This site on a bacterial NIPSNAP domain-containing protein poses a mixed chemical problem. Much of it consists of loops, where a tryptophan and several prolines lie among acidic and basic side chains. A binder has to cover the nonpolar surface while accommodating the charges around it.

Target sequence: MTIAAAPTPPEEIIELRRYRLRPGQRETLIDLFDAEFIVPQEAAGMRVIGQFRDLDDSESFTWFRGFPTMDARRQALADFYGGPVWQQHGPAANVTMVNSDNVLLLRPAYLGGGLPCLPRRSADSPAVIEVAVASLAPGGETDFAAAFRAEAAPRLAALGAGLLGALVTERSPNSFPRLPVREGESTFVWVAEFATSAAYDAHRARRTADPLWRDTIFPALDRRLWRPLEILRLSPTRGSALGSYASAIQR

Starting minibinder: MRSAEEFLEELLERMRRRIRELPEEAREIAERKFPWLAEFLRAQLREKRRRRGRRGYSDDDFDEEEYEEEFEEFMEYIMRQAGGGRRSRRYQQ

Structure prediction before any mutation:
Amino acid sequence: MTIAAAPTPPEEIIELRRYRLRPGQRETLIDLFDAEFIVPQEAAGMRVIGQFRDLDDSESFTWFRGFPTMDARRQALADFYGGPVWQQHGPAANVTMVNSDNVLLLRPAYLGGGLPCLPRRSADSPAVIEVAVASLAPGGETDFAAAFRAEAAPRLAALGAGLLGALVTERSPNSFPRLPVREGESTFVWVAEFATSAAYDAHRARRTADPLWRDTIFPALDRRLWRPLEILRLSPTRGSALGSYASAIQR
Amino acid sequence: MRSAEEFLEELLERMRRRIRELPEEAREIAERKFPWLAEFLRAQLREKRRRRGRRGYSDDDFDEEEYEEEFEEFMEYIMRQAGGGRRSRRYQQ
Repeated sequence: MTIAAAPTPPEEIIELRRYRLRPGQRETLIDLFDAEFIVPQEAAGMRVIGQFRDLDDSESFTWFRGFPTMDARRQALADFYGGPVWQQHGPAANVTMVNSDNVLLLRPAYLGGGLPCLPRRSADSPAVIEVAVASLAPGGETDFAAAFRAEAAPRLAALGAGLLGALVTERSPNSFPRLPVREGESTFVWVAEFATSAAYDAHRARRTADPLWRDTIFPALDRRLWRPLEILRLSPTRGSALGSYASAIQR
Repeated sequence: MRSAEEFLEELLERMRRRIRELPEEAREIAERKFPWLAEFLRAQLREKRRRRGRRGYSDDDFDEEEYEEEFEEFMEYIMRQAGGGRRSRRYQQ
């Protein structure tokens, strides 16, 4: 069986969504999400890209969804949240949440920066997903993305990272104001996968010790930040399309 | 009575004054980056106002502590950068 290159949509709007949940409720939300929300969101025109447990915060659920355009986003969200599945199951989802407002609207930083289209799964995965969020000066996305593409991405890959995406802020106004997003920020987000937690830990040790990364590449990126790079260590849920590790092998 | 926006601007001015009291290297870095933090905090306030206060209370319920916590994290980050290339104990890279 040969693994084919996964396509990446070149002009996709991507939400990075990070929920704070009530204690003990993360698995309740995950079960409900997998049973009720994936298929109906896709039927409404959304791509449900991936869903994750945060390995460093048992009360955090992180996921991505995608839309062809901002106008398509408006329509798809109206159809889903105004539709019968949300009317029936939305209250149960909402009761698990303390806060669901930590949402970044993003787009691919450059050609090939989008997140891969992968078949839906229903299987455990030992993979780890790293999501890094860089907080930039207003308008700094283009310069950061260029530095990342030229210097950081090749070095991360050489150190064993399976790069999945490079994303920047979508600056268009929120096309669905009923659901808040973080507006007025400039961000860059990279996404990488690793075969296992052990592989990720080894990569981080090598990365931290690597003279080129440590002394040149990361300091150049860090000077562009106004707060520390935020790094999430994530484990895919059984229902997550993203996180099989198969897509990273395609280099 | 003053608006939430006026309260935030007064808080930002107090933060800028604290930055001016830093040693020169840290001050130079903080002065360069503080406008980015200030715009972030202004955007947070605008977002809270747009959400119309889901429980019906007004914008005048300004929570200064949230903004002060962001500023303290910013200051810690600035001080780490002002340490130059000196290895810090747990610097995420």

All structures and changes in binding described here are computed, and none is measured.

At the start, the binder's second helix sets K33, W36, L37 and F40 against target W226, while its R51 pairs with target D101. On the binder's third helix, E70 pairs with target R227, and Y77 and Q81 hydrogen-bond to target D222. Each step edits the current lead, the best design so far.

## Step 1: F40->Q and Q81->R

Should F40->Q and Q81->R be adopted, the target is predicted to be held far more weakly. In the current lead, F40 rests against target E185, W226 and R227, and binder Q81 hydrogen-bonds to target D222. The edited binder cannot be placed reliably, so its contacts are unknown. Trading an aromatic ring for a polar amide may cost nonpolar packing, but either edit could be responsible. Neither is kept.

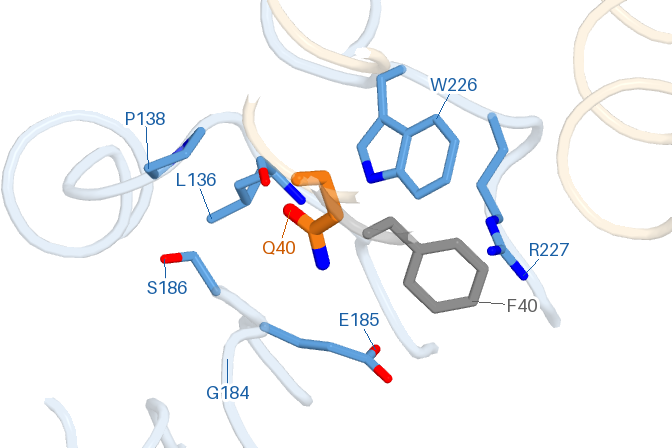
Binder F40->Q near target E185, W226 and R227, with the old side chain gray, the new one orange and target residues blue. Here and below, any dashes link polar atoms that lie close in one sampled model; a bond that most other predictions lack is treated as absent in the text.

## Step 2: W36->Y and F40->M

If W36->Y and F40->M were made, predicted binding would be compromised. Binder W36 lies against target A137, P138 and W226, and binder F40 meets the same tryptophan one helical turn later. No dependable structure emerges for the pair. A smaller ring or a flexible methionine might cover this patch less well, though the step cannot separate them. The starting design remains the current lead.

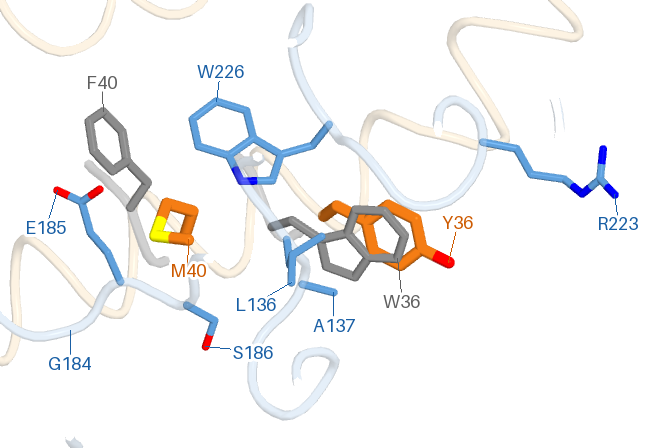
Binder W36->Y and F40->M near target A137, E185 and W226.

## Step 3: E70->K and Q81->R

The binder bearing E70->K and Q81->R is modelled to engage the target far less tightly than the current lead does. Binder E70 forms a salt bridge with target R227, and a lysine there would face a like charge. That is a plausible cost, but the new complex is too uncertain to inspect, and the hydrogen bond from binder Q81 to target D222 is also at stake. Both edits are dropped.

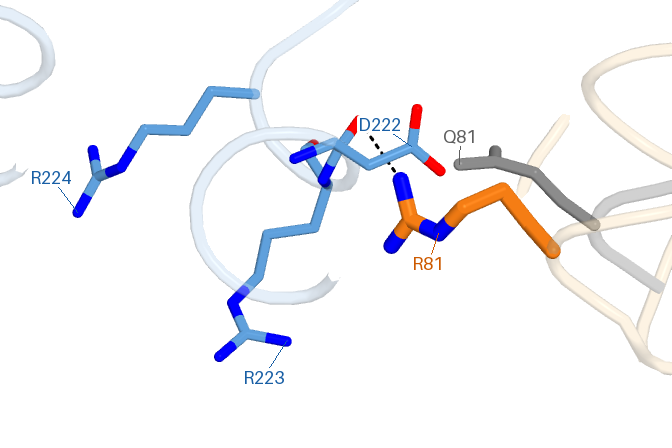
Binder Q81->R beside target D222, R223 and R224.

## Step 4: R50->D

Should R50->D be adopted, the target is expected to be held about equally tightly. Binder R50, on the second helix, only grazes target E183, and the aspartate finds no lasting partner. Binder R51 also stops packing against target D101. The tolerance of a charge reversal suggests that position 50 contributes little here, and the current lead keeps its arginine.

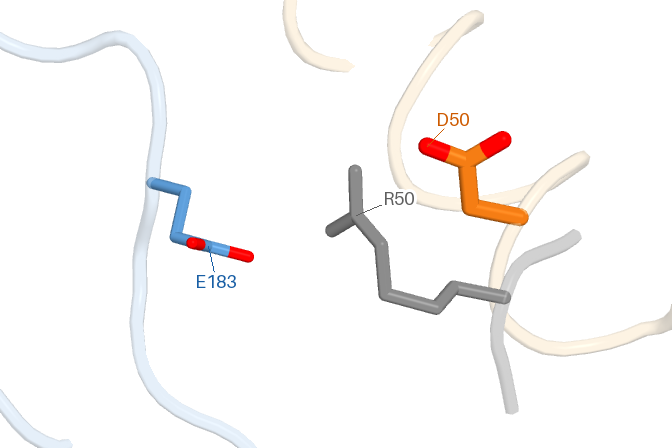
Binder R50->D with target E183.

## Step 5: W36->Y

If W36->Y were made alone, computed binding would be improved. The tyrosine sits against target A137, P138 and W226, just as the tryptophan does. Elsewhere, binder E47 comes close to the like charge of target D101, which should hardly help, so the contacts do not explain the gain. The result does point to F40->M as the likely liability in step 2. W36->Y is carried forward.

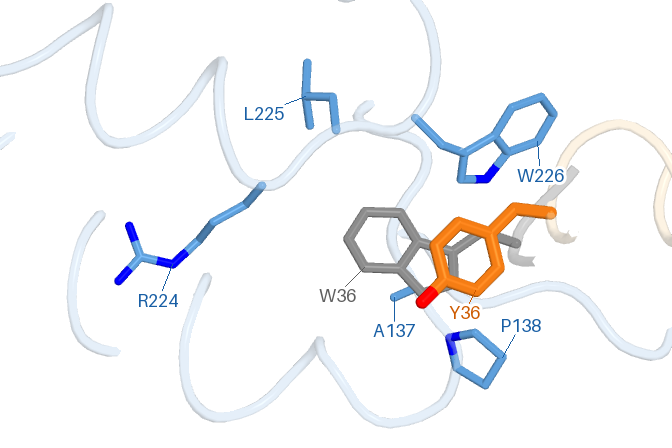
Binder W36->Y near target A137, P138 and W226.

## Step 6: Q81->F

The binder bearing Q81->F is predicted to engage the target less tightly than the current lead does. Phenylalanine leans on target D222 but cannot supply the glutamine's hydrogen bond, and binder Y77 loses its bond to the backbone of target L225. A nonpolar ring appears to be a poor substitute for an amide beside this carboxylate. Q81 stays.

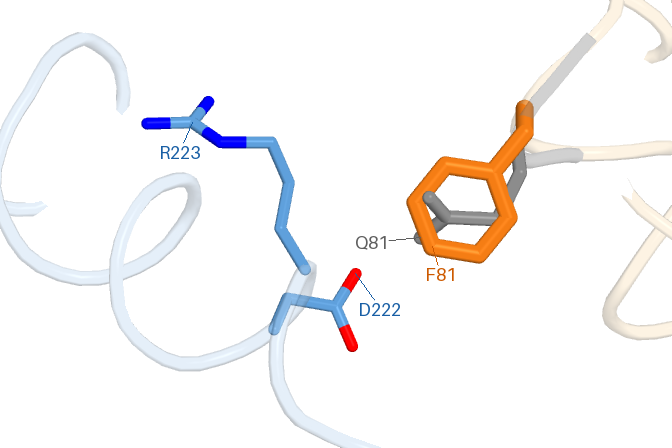
Binder Q81->F beside target D222 and R223.

## Step 7: Y36->W and Q92->D

Should Y36->W and Q92->D be adopted, the modelled hold on the target will weaken. The restored tryptophan keeps the same partners, but binder K33 loses its packing against target W226. In the binder's tail, Q92 skims target R204, T208, R214 and F218, whereas D92 settles against target I231. Binder E47 trades the nearby charge of target D101 for that of target E183, which also gains a salt bridge with binder R50. Undoing step 5 could account for the decline, leaving the aspartate's effect unclear. Neither edit is kept.

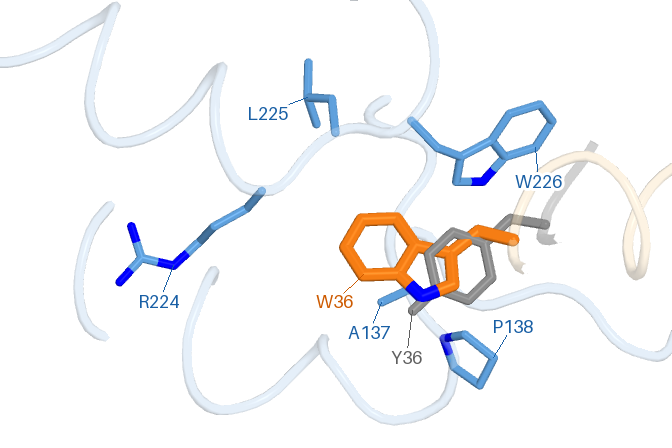
Binder Y36->W near target A137, P138 and W226.

## Step 8: R87->E

If R87->E were made, predicted binding would be essentially untouched. Position 87 lies in the binder's tail, and neither arginine nor glutamate stays in touch with the target. Its charge presumably matters little without a partner. The current lead is unchanged.

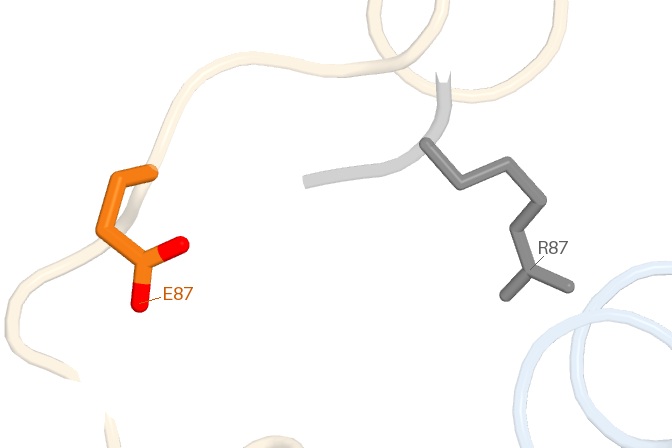
Binder R87->E, with the old binder laid onto the new pose and no target residue close enough to draw.

## Step 9: Q92->R

The binder bearing Q92->R is expected to engage the target about as tightly as the current lead does. Like the glutamine, the arginine makes only glancing contact, in its case with target R204 and F218. Binder Q81 gains packing against target R223, to no evident benefit. Position 92 seems too loosely engaged for this exchange to register, and the edit is not retained.

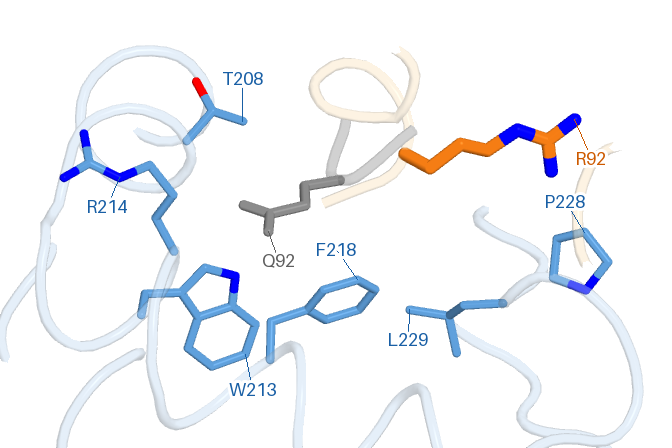
Binder Q92->R near target T208, W213, R214 and F218.

## Step 10: R51->Y and Y77->I

Should R51->Y and Y77->I be adopted, the computed hold on the target will be far weaker. In the current lead, R51 forms a salt bridge with target D101. Binder Y77 lies along target D222 and L225 through P228, hydrogen-bonding to D222 and the L225 backbone. The edits remove both the positive charge and the hydroxyl behind these bonds. Either loss could matter, and no trustworthy structure shows what replaces them. Both edits are discarded.

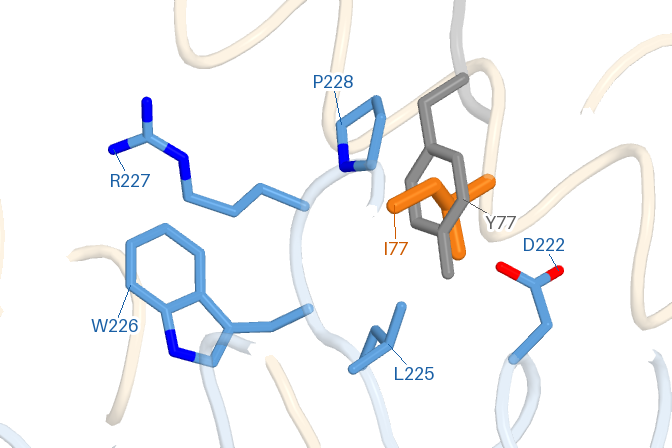
Binder Y77->I beside target D222, L225, W226, R227 and P228.

## Step 11: L37->A and R51->G

If L37->A and R51->G were made, modelled binding would be severely compromised. Binder L37 touches target W226, which alanine may be too short to reach. Glycine cannot replace the salt bridge to target D101 and also tends to loosen a helix. These remain inferences, since the binder's placement is uncertain. Losing R51 is common to this step and the previous one, which is suggestive without isolating it. The current lead stands.

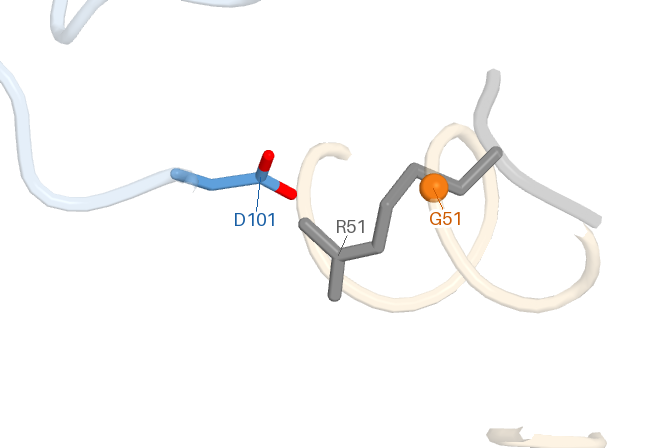
Binder R51->G with target D101.

## Step 12: E47->R

The binder bearing E47->R is predicted to engage the target far more tightly than the current lead does. Binder E47, on the second helix, rests on target P180 with its negative charge close to target D101. Arginine instead forms a salt bridge with D101, hydrogen-bonds to its backbone, and lies along target P180, V181 and R182. Binder Q81 also picks up contact with target R223. Turning repulsion into attraction probably drives the gain, apparently outweighing the nearby positive charge of target R182. E47->R joins W36->Y in the current lead.

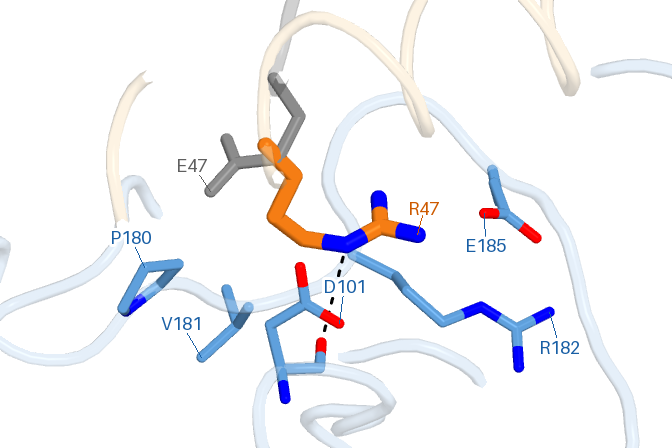
Binder E47->R among target D101, P180, V181 and R182.

## Step 13: L37->F

Should L37->F be adopted, the target is expected to be held about as tightly as before. Leucine and phenylalanine both meet target W226, while in the edited complex binder R47 slips away from target P180 and V181. There seems to be room for a larger nonpolar side chain but no net reward for it. L37 stays.

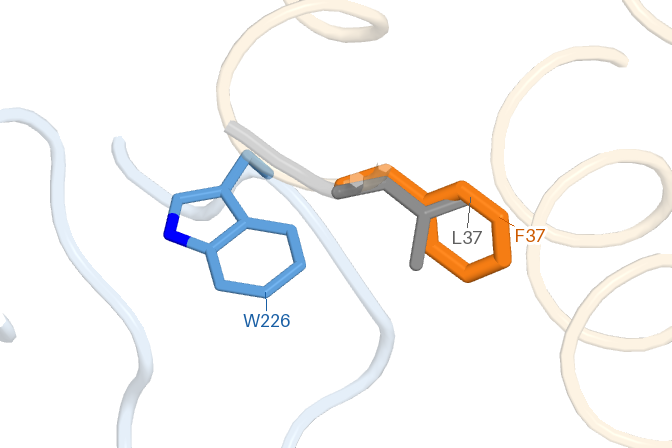
Binder L37->F with target W226.

## Step 14: E73->L and Y77->V

If E73->L and Y77->V were made, predicted binding would be improved. On the binder's third helix, E73 scarcely reaches target P228, whereas leucine packs against it. Binder V77 keeps contact with target W226, R227 and P228 but gives up the tyrosine's hydrogen bonds to the backbone of target D222 and L225. Binder Q81 takes over those backbone partners and releases the D222 side chain, while binder R51 loses packing against target D101.

Nonpolar cover for the proline, with the backbone still satisfied, may explain the gain, though neither edit can be credited alone. Tyrosine is evidently dispensable in this setting, so the loss in step 10 may reflect R51->Y, the absence of L73 or a poorer fit of isoleucine. Both edits are carried forward.

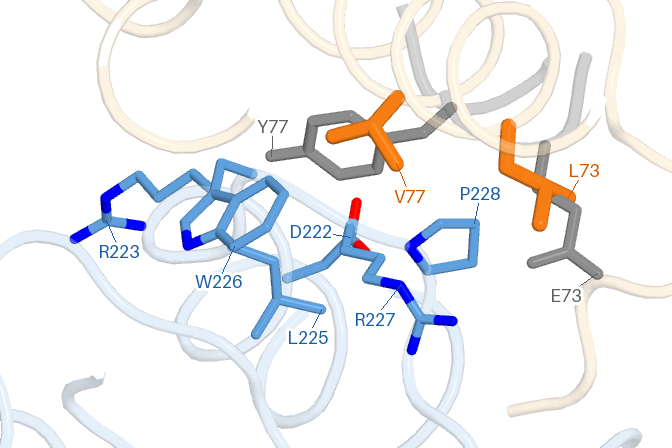
Binder E73->L and Y77->V near target D222, L225, W226, R227 and P228.

## The resulting design

The best design overall carries W36->Y, E47->R, E73->L and Y77->V. It is predicted to bind far better than the start, and its interface is modelled with confidence.

Final sequence: MRSAEEFLEELLERMRRRIRELPEEAREIAERKFPYLAEFLRAQLRRKRRRRGRRGYSDDDFDEEEYEEEFELFMEVIMRQAGGGRRSRRYQQ

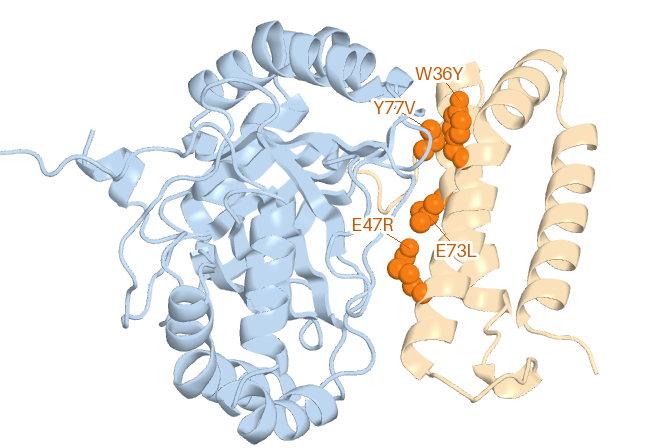
The whole final complex, with the target pale blue, the binder pale orange and side chains that differ from the start as orange spheres.

## What this target wants

The predictions favor a nonpolar core around target W226 and P228, supplied by binder Y36, L37, F40, L73, F74 and V77. Tyrosine is preferred to tryptophan at 36, and leucine and phenylalanine serve about equally at 37. Phenylalanine appears worth keeping at 40, while L73 and V77 are supported only as a pair.

Around that core, they favor complementary polar groups. The clearest case is arginine at binder position 47, near target D101, although in the final model it only packs there and binder R51 supplies the salt bridge. Binder E70 and R80 pair with target R227 and D222 respectively, and binder K33 and Q81 hydrogen-bond to the target backbone just before W226. The single edits at binder positions 50, 87 and 92 make little predicted difference.

The predictions argue against an acid at binder position 47 and against phenylalanine in place of the hydrogen-bonding amide at 81. Less directly, because the evidence comes from paired edits, they also caution against replacing binder F40, removing R51 or reversing the charge of E70.